Designing a minibinder for LuxR from Acetobacteraceae

The starting design is a 90-residue helical minibinder that sits against helices and neighbouring strand and loop segments of the transcriptional activator protein LuxR from Acetobacteraceae. Every structure and outcome here is predicted from a modelled interface, not measured.

Target sequence: MRQASEIDELNQSFRTLVARLGPFAHAVGIIHKTRLGERYLVDTTYPKQWQEHYVRNNYQKIDPVIDPVNHGLTPYDWKQVYIRNADQRKIMNEFRDISFQTGHAIPFYLTPSMLLLVSVASPEKEIDFRTKALLQLIVGQYHTRYCQLAKLLRHDDRPLVTEREQECLLWVAQGKDTTETGSILSISDNTVKHHLKNVMQKLGCHNRVQAVVRAIQLGLIHP

Starting design: MSDDDGPPEVLAARILEAVGPELNNFEIIRRVYRLPARRRRDVATAAAERLFEALGESGLPEEEKAGLRDFFVANVYTIGYYLSLHDALQ

The binder's helix 4 lays Leu68, Phe71 and Phe72 along the target helix bearing Leu137, Gln141 and Thr144, while its Ile79 and Tyr82 reach target Phe108 and Tyr109. From helix 3, binder Phe52 meets target Leu137, and binder Leu55 meets target Arg130 and Leu134. Helix 2 brings Asn25 and Phe26 alongside target Gln136, and binder loops touch target Phe129 and Arg20. Each mutant is compared with the working design, the best so far, and all changes are to the binder.

1. What does Leu68→Trp do in helix 4? Prediction: The mutant scores below the working design. Leu68 rests against target Leu137, Ile138 and Gln141, whereas the tryptophan version cannot be placed reliably. The large indole ring may be too bulky for this stretch of helix. Leu68 stays.

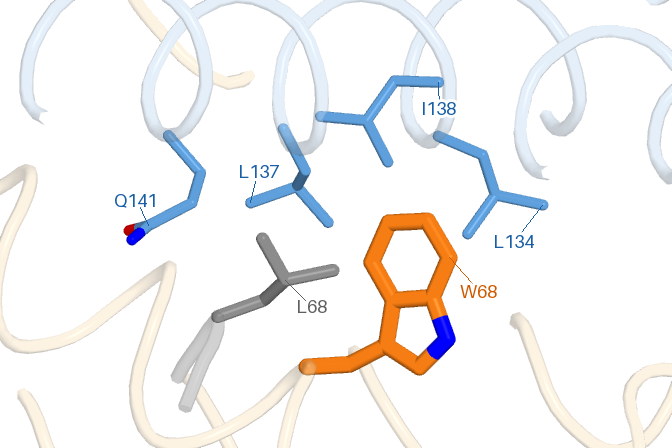
Leu68→Trp, with the old side chain gray, the new one orange, and target Leu134, Leu137, Ile138 and Gln141 blue. In every panel, a dashed line is a polar contact in that particular model; a bond that most other predictions lack is treated as absent in the text.

2. How does Asn25→Gln, in helix 2, compare? Prediction: It scores about level with the working design. Asn25 touches target Ala133, Gln136 and Leu137. Glutamine, one carbon longer, gives up Ala133 but hydrogen-bonds with Gln136, through its own backbone and to that residue's backbone. The gains and losses may cancel, and Asn25 is kept.

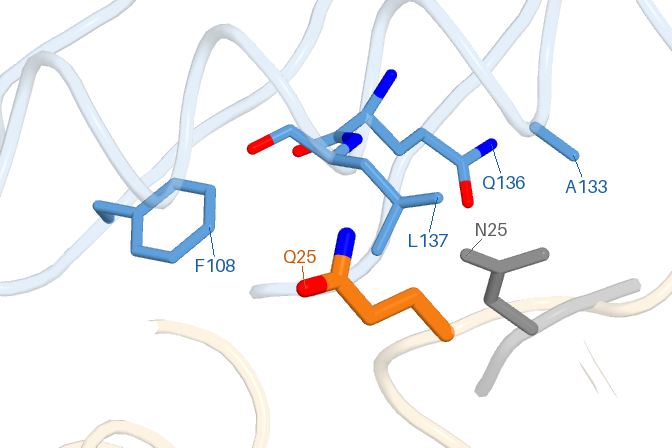
Asn25→Gln beside target Phe108, Ala133, Gln136 and Leu137.

3. What follows from Glu22→Phe, in the loop before helix 2? Prediction: This mutant scores below the working design. Glu22 lies against target Phe129. Although two aromatic rings can stack, no dependable binding arrangement emerges, perhaps because this loop position suits a polar, flexible side chain. Glu22 remains.

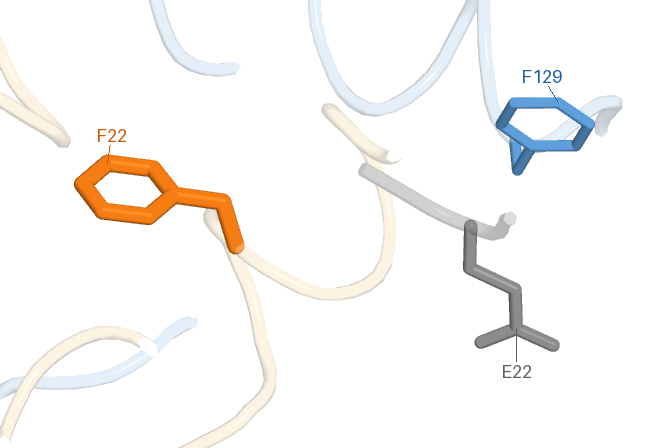
Glu22→Phe near target Phe129, with the mutant laid onto the earlier pose.

4. How does Leu60→Tyr fare in the loop after helix 3? Prediction: It scores below the working design and is dropped. Leu60 contacts target Arg20 and Leu21, and with tyrosine the binder's placement becomes uncertain. A long, rigid ring may be hard to accommodate here.

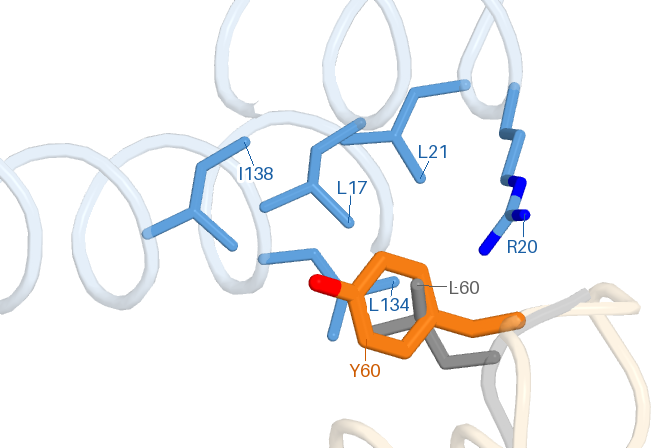
Leu60→Tyr among target Leu17, Arg20, Leu21, Leu134 and Ile138.

5. What is the effect of Pro21→Val, in the loop before helix 2? Prediction: The mutant scores far below the working design. Pro21 only grazes target Phe129, so direct contact hardly explains why the valine version lacks a reliable pose. Proline restricts the backbone and may hold this loop in shape. It stays.

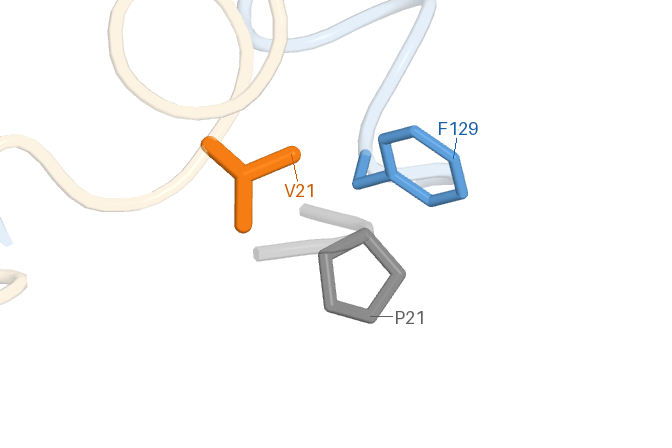
Pro21→Val near target Phe129, with the mutant superimposed on the earlier pose.

6. Where does Phe26→Lys, in helix 2, leave the design? Prediction: Lysine scores far below phenylalanine and is not kept. The ring lies against target Leu73, Thr74, Pro75 and Gln136, while the mutant has no trustworthy placement. A flexible, charged chain is probably a poor cover for this partly nonpolar patch.

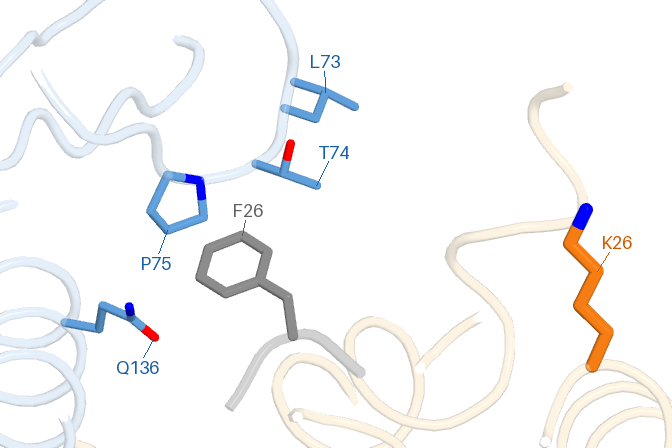
Phe26→Lys by target Leu73, Thr74, Pro75 and Gln136, with the mutant laid onto the earlier pose.

7. What happens with Leu55→Tyr in helix 3? Prediction: The mutant scores below the working design. Tyrosine keeps leucine's contacts with target Arg130 and Leu134 and adds Ala133, and binder Phe52 gains target Leu134. However, binder Asn25 loses target Gln136 and binder Phe71 loses target Thr144. The extra bulk seems to disturb the fit elsewhere, and Leu55 is retained.

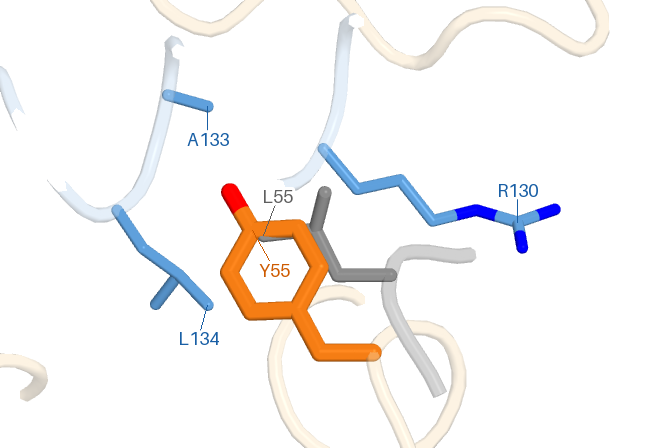
Leu55→Tyr with target Arg130, Ala133 and Leu134.

8. How does Phe26→Leu compare in helix 2? Prediction: It scores far below the working design. Leucine is also hydrophobic, yet without the ring on target Leu73, Thr74, Pro75 and Gln136, the binder's position is unresolved. Together with the lysine result, this suggests a need for a broad, flat side chain. Phe26 stays.

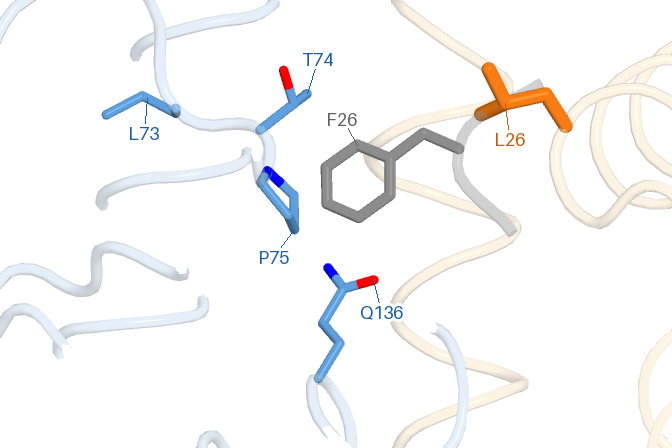
Phe26→Leu beside target Leu73, Thr74, Pro75 and Gln136.

9. What does Glu22→Val do in the loop before helix 2? Prediction: Valine scores below glutamate, which is kept. The model is too uncertain to show what becomes of the contact with target Phe129. Both a large and a small hydrophobic replacement fall short, so glutamate's charge or flexibility may be what matters.

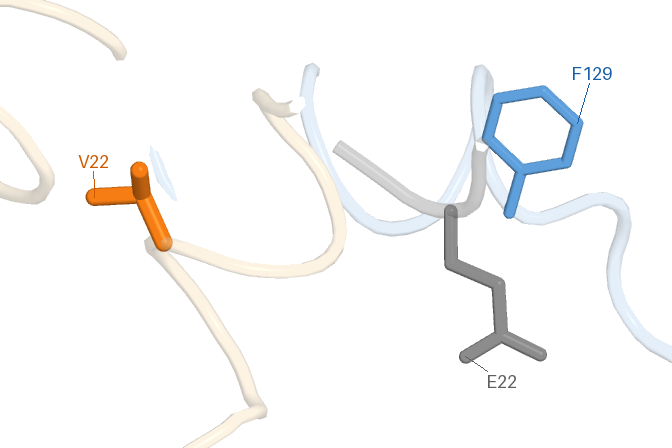
Glu22→Val near target Phe129, with the mutant overlaid on the earlier pose.

10. How does Ile79→Asn fare in helix 4? Prediction: The mutant scores far above the working design and replaces it. Both side chains lie against target Phe108, so the contacts do not explain the gain. A small amide, able to donate and accept hydrogen bonds, may suit the backbone of this target strand better than a branched hydrocarbon does.

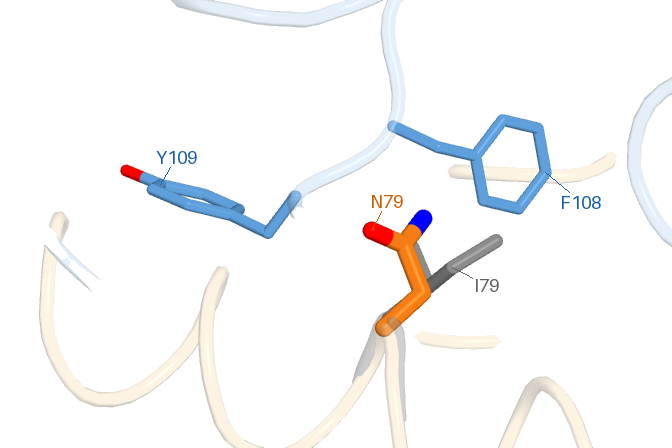
Ile79→Asn by target Phe108 and Tyr109, with the old binder laid onto the new pose.

11. What follows from Arg30→Glu/Leu60→Ile, in helix 2 and the loop after helix 3? Prediction: The pair scores below the working design, which now carries Asn79. Position 30 has no consistent target contact with either charge. Ile60 keeps target Leu21 but loses Arg20, binder Glu64 loses target Leu17, and binder Leu55 gains target Ala133. Either the reduced contact or the charge reversal could be responsible, and neither change is kept.

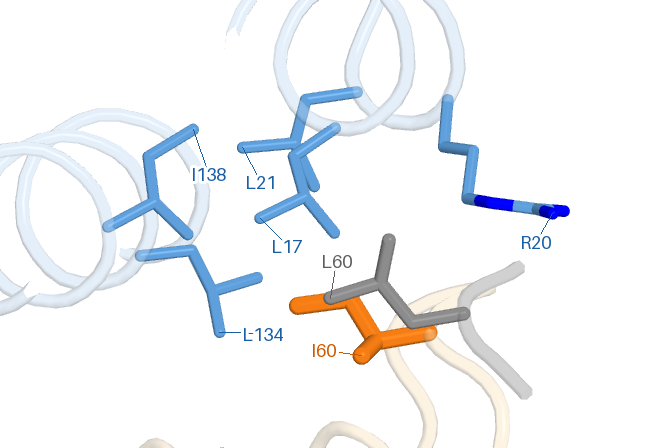
Leu60→Ile among target Leu17, Arg20, Leu21, Leu134 and Ile138.

12. What is the effect of Asn24→Tyr/Gly67→Asn, just before helix 2 and within helix 4? Prediction: This mutant scores far below the working design and is set aside. Asn24 only brushes target Pro75 and Gln136, whereas Tyr24 meets target Phe108, Val213 and Gln217 in a different pose. Position 67 skims target Gln141 before and after, adding a faint touch on Arg145. Added bulk at either site may push the binder into a less favorable arrangement.

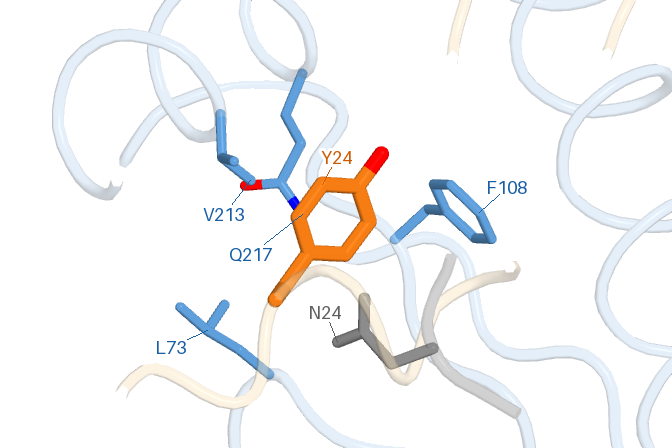
Asn24→Tyr with target Leu73, Phe108, Val213 and Gln217, the old binder overlaid on the new pose.

13. How does Leu68→Thr/His86→Leu, both in helix 4, compare? Prediction: It scores far below the working design. Leu68 lies against target Ile138 and Gln141, while Thr68 touches Leu137 and hydrogen-bonds to Gln141. Leu86 keeps histidine's contact with target Leu73 and adds Tyr109. The pose shifts, and binder Leu60 loses target Arg20. That shift may outweigh the new contacts, but neither change can be singled out, and both are dropped.

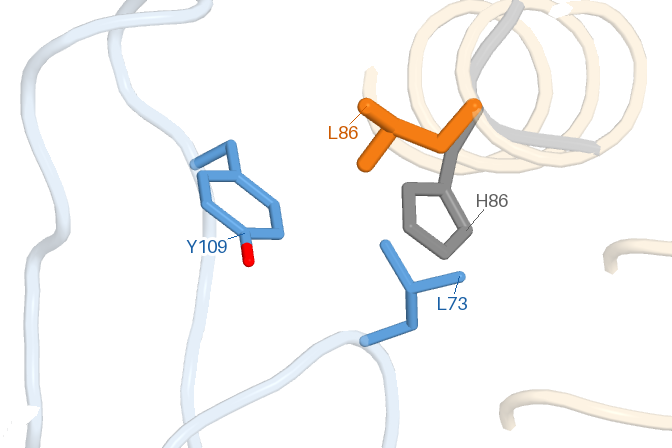
His86→Leu by target Leu73 and Tyr109, with the old binder laid onto the new pose.

14. What happens with Phe71→Ala in helix 4? Prediction: Alanine scores above phenylalanine and joins Asn79 in the working design. The ring spans target Gln141, Thr144 and Arg145, whereas alanine keeps only Gln141, and binder Leu55 gains target Ala133. Removing a large hydrophobic group from this polar stretch may let the helices settle together more comfortably.

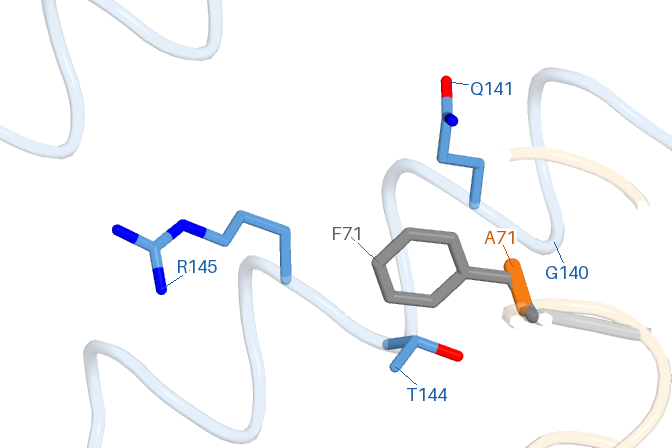
Phe71→Ala facing target Gly140, Gln141, Thr144 and Arg145.

15. Where does Phe26→Arg/Asn75→Phe, in helices 2 and 4, leave the design? Prediction: The mutant scores far below the working design and is discarded. Phe26 by now covers target Leu73 to Pro75 and Ile106 to Phe108. Arginine retains only Thr74 and hydrogen-bonds to the backbone of target Gly72. Phe75 still touches target Phe108 and Gly140 but lacks asparagine's hydrogen bonds to Thr144 and the Gly140 backbone. Binder Asn24 and Asn25 lose hydrogen bonds to target Thr74 and Gln136, and binder Glu64 loses its salt bridge with target Arg20. Both changes plausibly contribute.

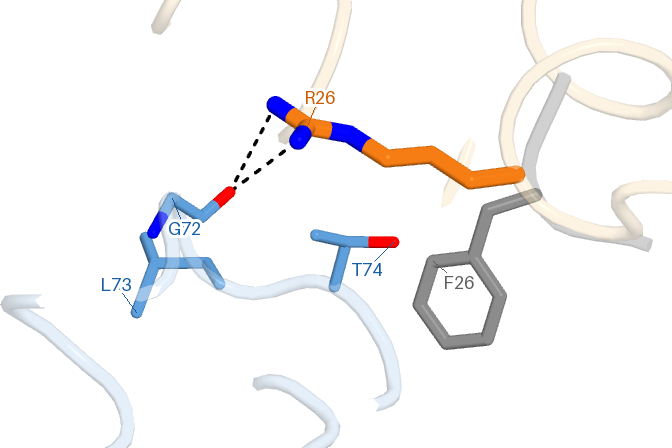
Phe26→Arg near target Gly72, Leu73 and Thr74, with the old binder superimposed on the new pose.

16. What does Asn25→Trp do in helix 2? Prediction: Tryptophan scores far below asparagine, which stays. It keeps the contacts with target Gln136 and Leu137 and reaches Phe108 and Gly140, but forfeits a hydrogen bond to the target's Ala133 backbone. Although the backbone of binder Gly59 gains a hydrogen bond to target Arg20, binder Asn24, Phe26 and Leu55 lose their links to target Thr74, Ile106 and Ala133, respectively. Since glutamine is tolerated earlier, the indole's bulk is a likely cause.

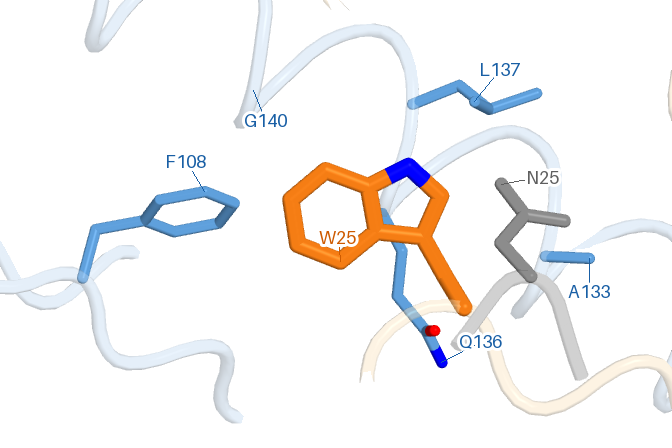
Asn25→Trp among target Phe108, Ala133, Gln136, Leu137 and Gly140.

17. How does Glu57→Leu/Leu60→Ala fare in the loop after helix 3? Prediction: The pair scores above the working design and is carried forward. Glu57 has no lasting target contact, while Leu57 rests on target Leu134. Leu60 by now only grazes target Leu17, Leu21 and Leu134, and alanine makes no consistent contact. Binder Asn79 gains target Tyr109, although binder Asn25 and Phe72 lose target Leu137, and binder Leu68 loses target Ile138. The loop's leucine may be better placed at position 57, but neither change is tested alone.

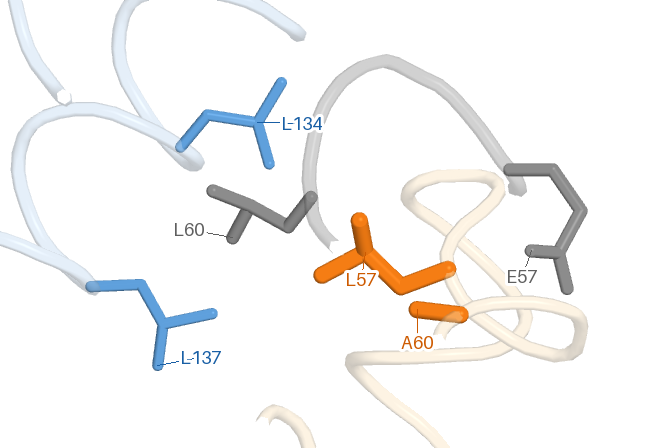
Glu57→Leu/Leu60→Ala by target Leu134 and Leu137, with the old binder laid onto the new pose.

The best design overall carries Glu57→Leu/Leu60→Ala/Phe71→Ala/Ile79→Asn. It scores far above the start, and its interface is predicted with confidence.

Final design: MSDDDGPPEVLAARILEAVGPELNNFEIIRRVYRLPARRRRDVATAAAERLFEALGLSGAPEEEKAGLRDAFVANVYTNGYYLSLHDALQ

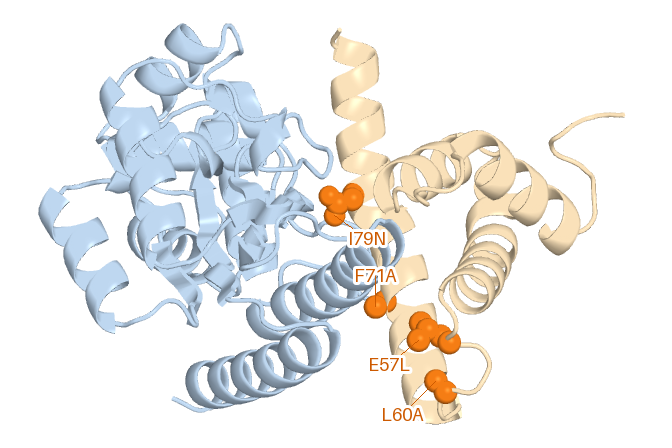
The whole final complex, with the target pale blue, the binder pale orange, and side chains that differ from the start as orange spheres.

Against this target, the predictions favor hydrophobic side chains in two areas. Binder Phe26 spreads an aromatic ring over target Thr74, Pro75 and Ile106 to Phe108. Binder Leu51, Phe52, Leu55 and Leu57 together cover the target helix around Leu134 and Leu137, with binder Leu68 farther along at target Gln141.

Elsewhere they favor small or polar residues. In the final model, binder Asn79 hydrogen-bonds to the backbone of target Tyr109, and binder Asn75 to target Thr144 and the Gly140 backbone. Binder Asn24 bonds to target Thr74, while the backbones of binder Asn25 and Ala71 bond to target Gln136 and Thr144, respectively. Binder Tyr82, Leu83 and His86 extend the interface around target Tyr109 and Leu73. These three, like positions 24, 51, 52, 57 and 75, are never varied alone, so their preferences are less certain.

The predictions disfavor giving up the ring at binder position 26, replacing Pro21 with valine, making Glu22 hydrophobic, and placing large aromatics at positions 25, 55, 60, 68 or 71. A bigger side chain can touch more of the target and still score below a smaller one that preserves the surrounding fit.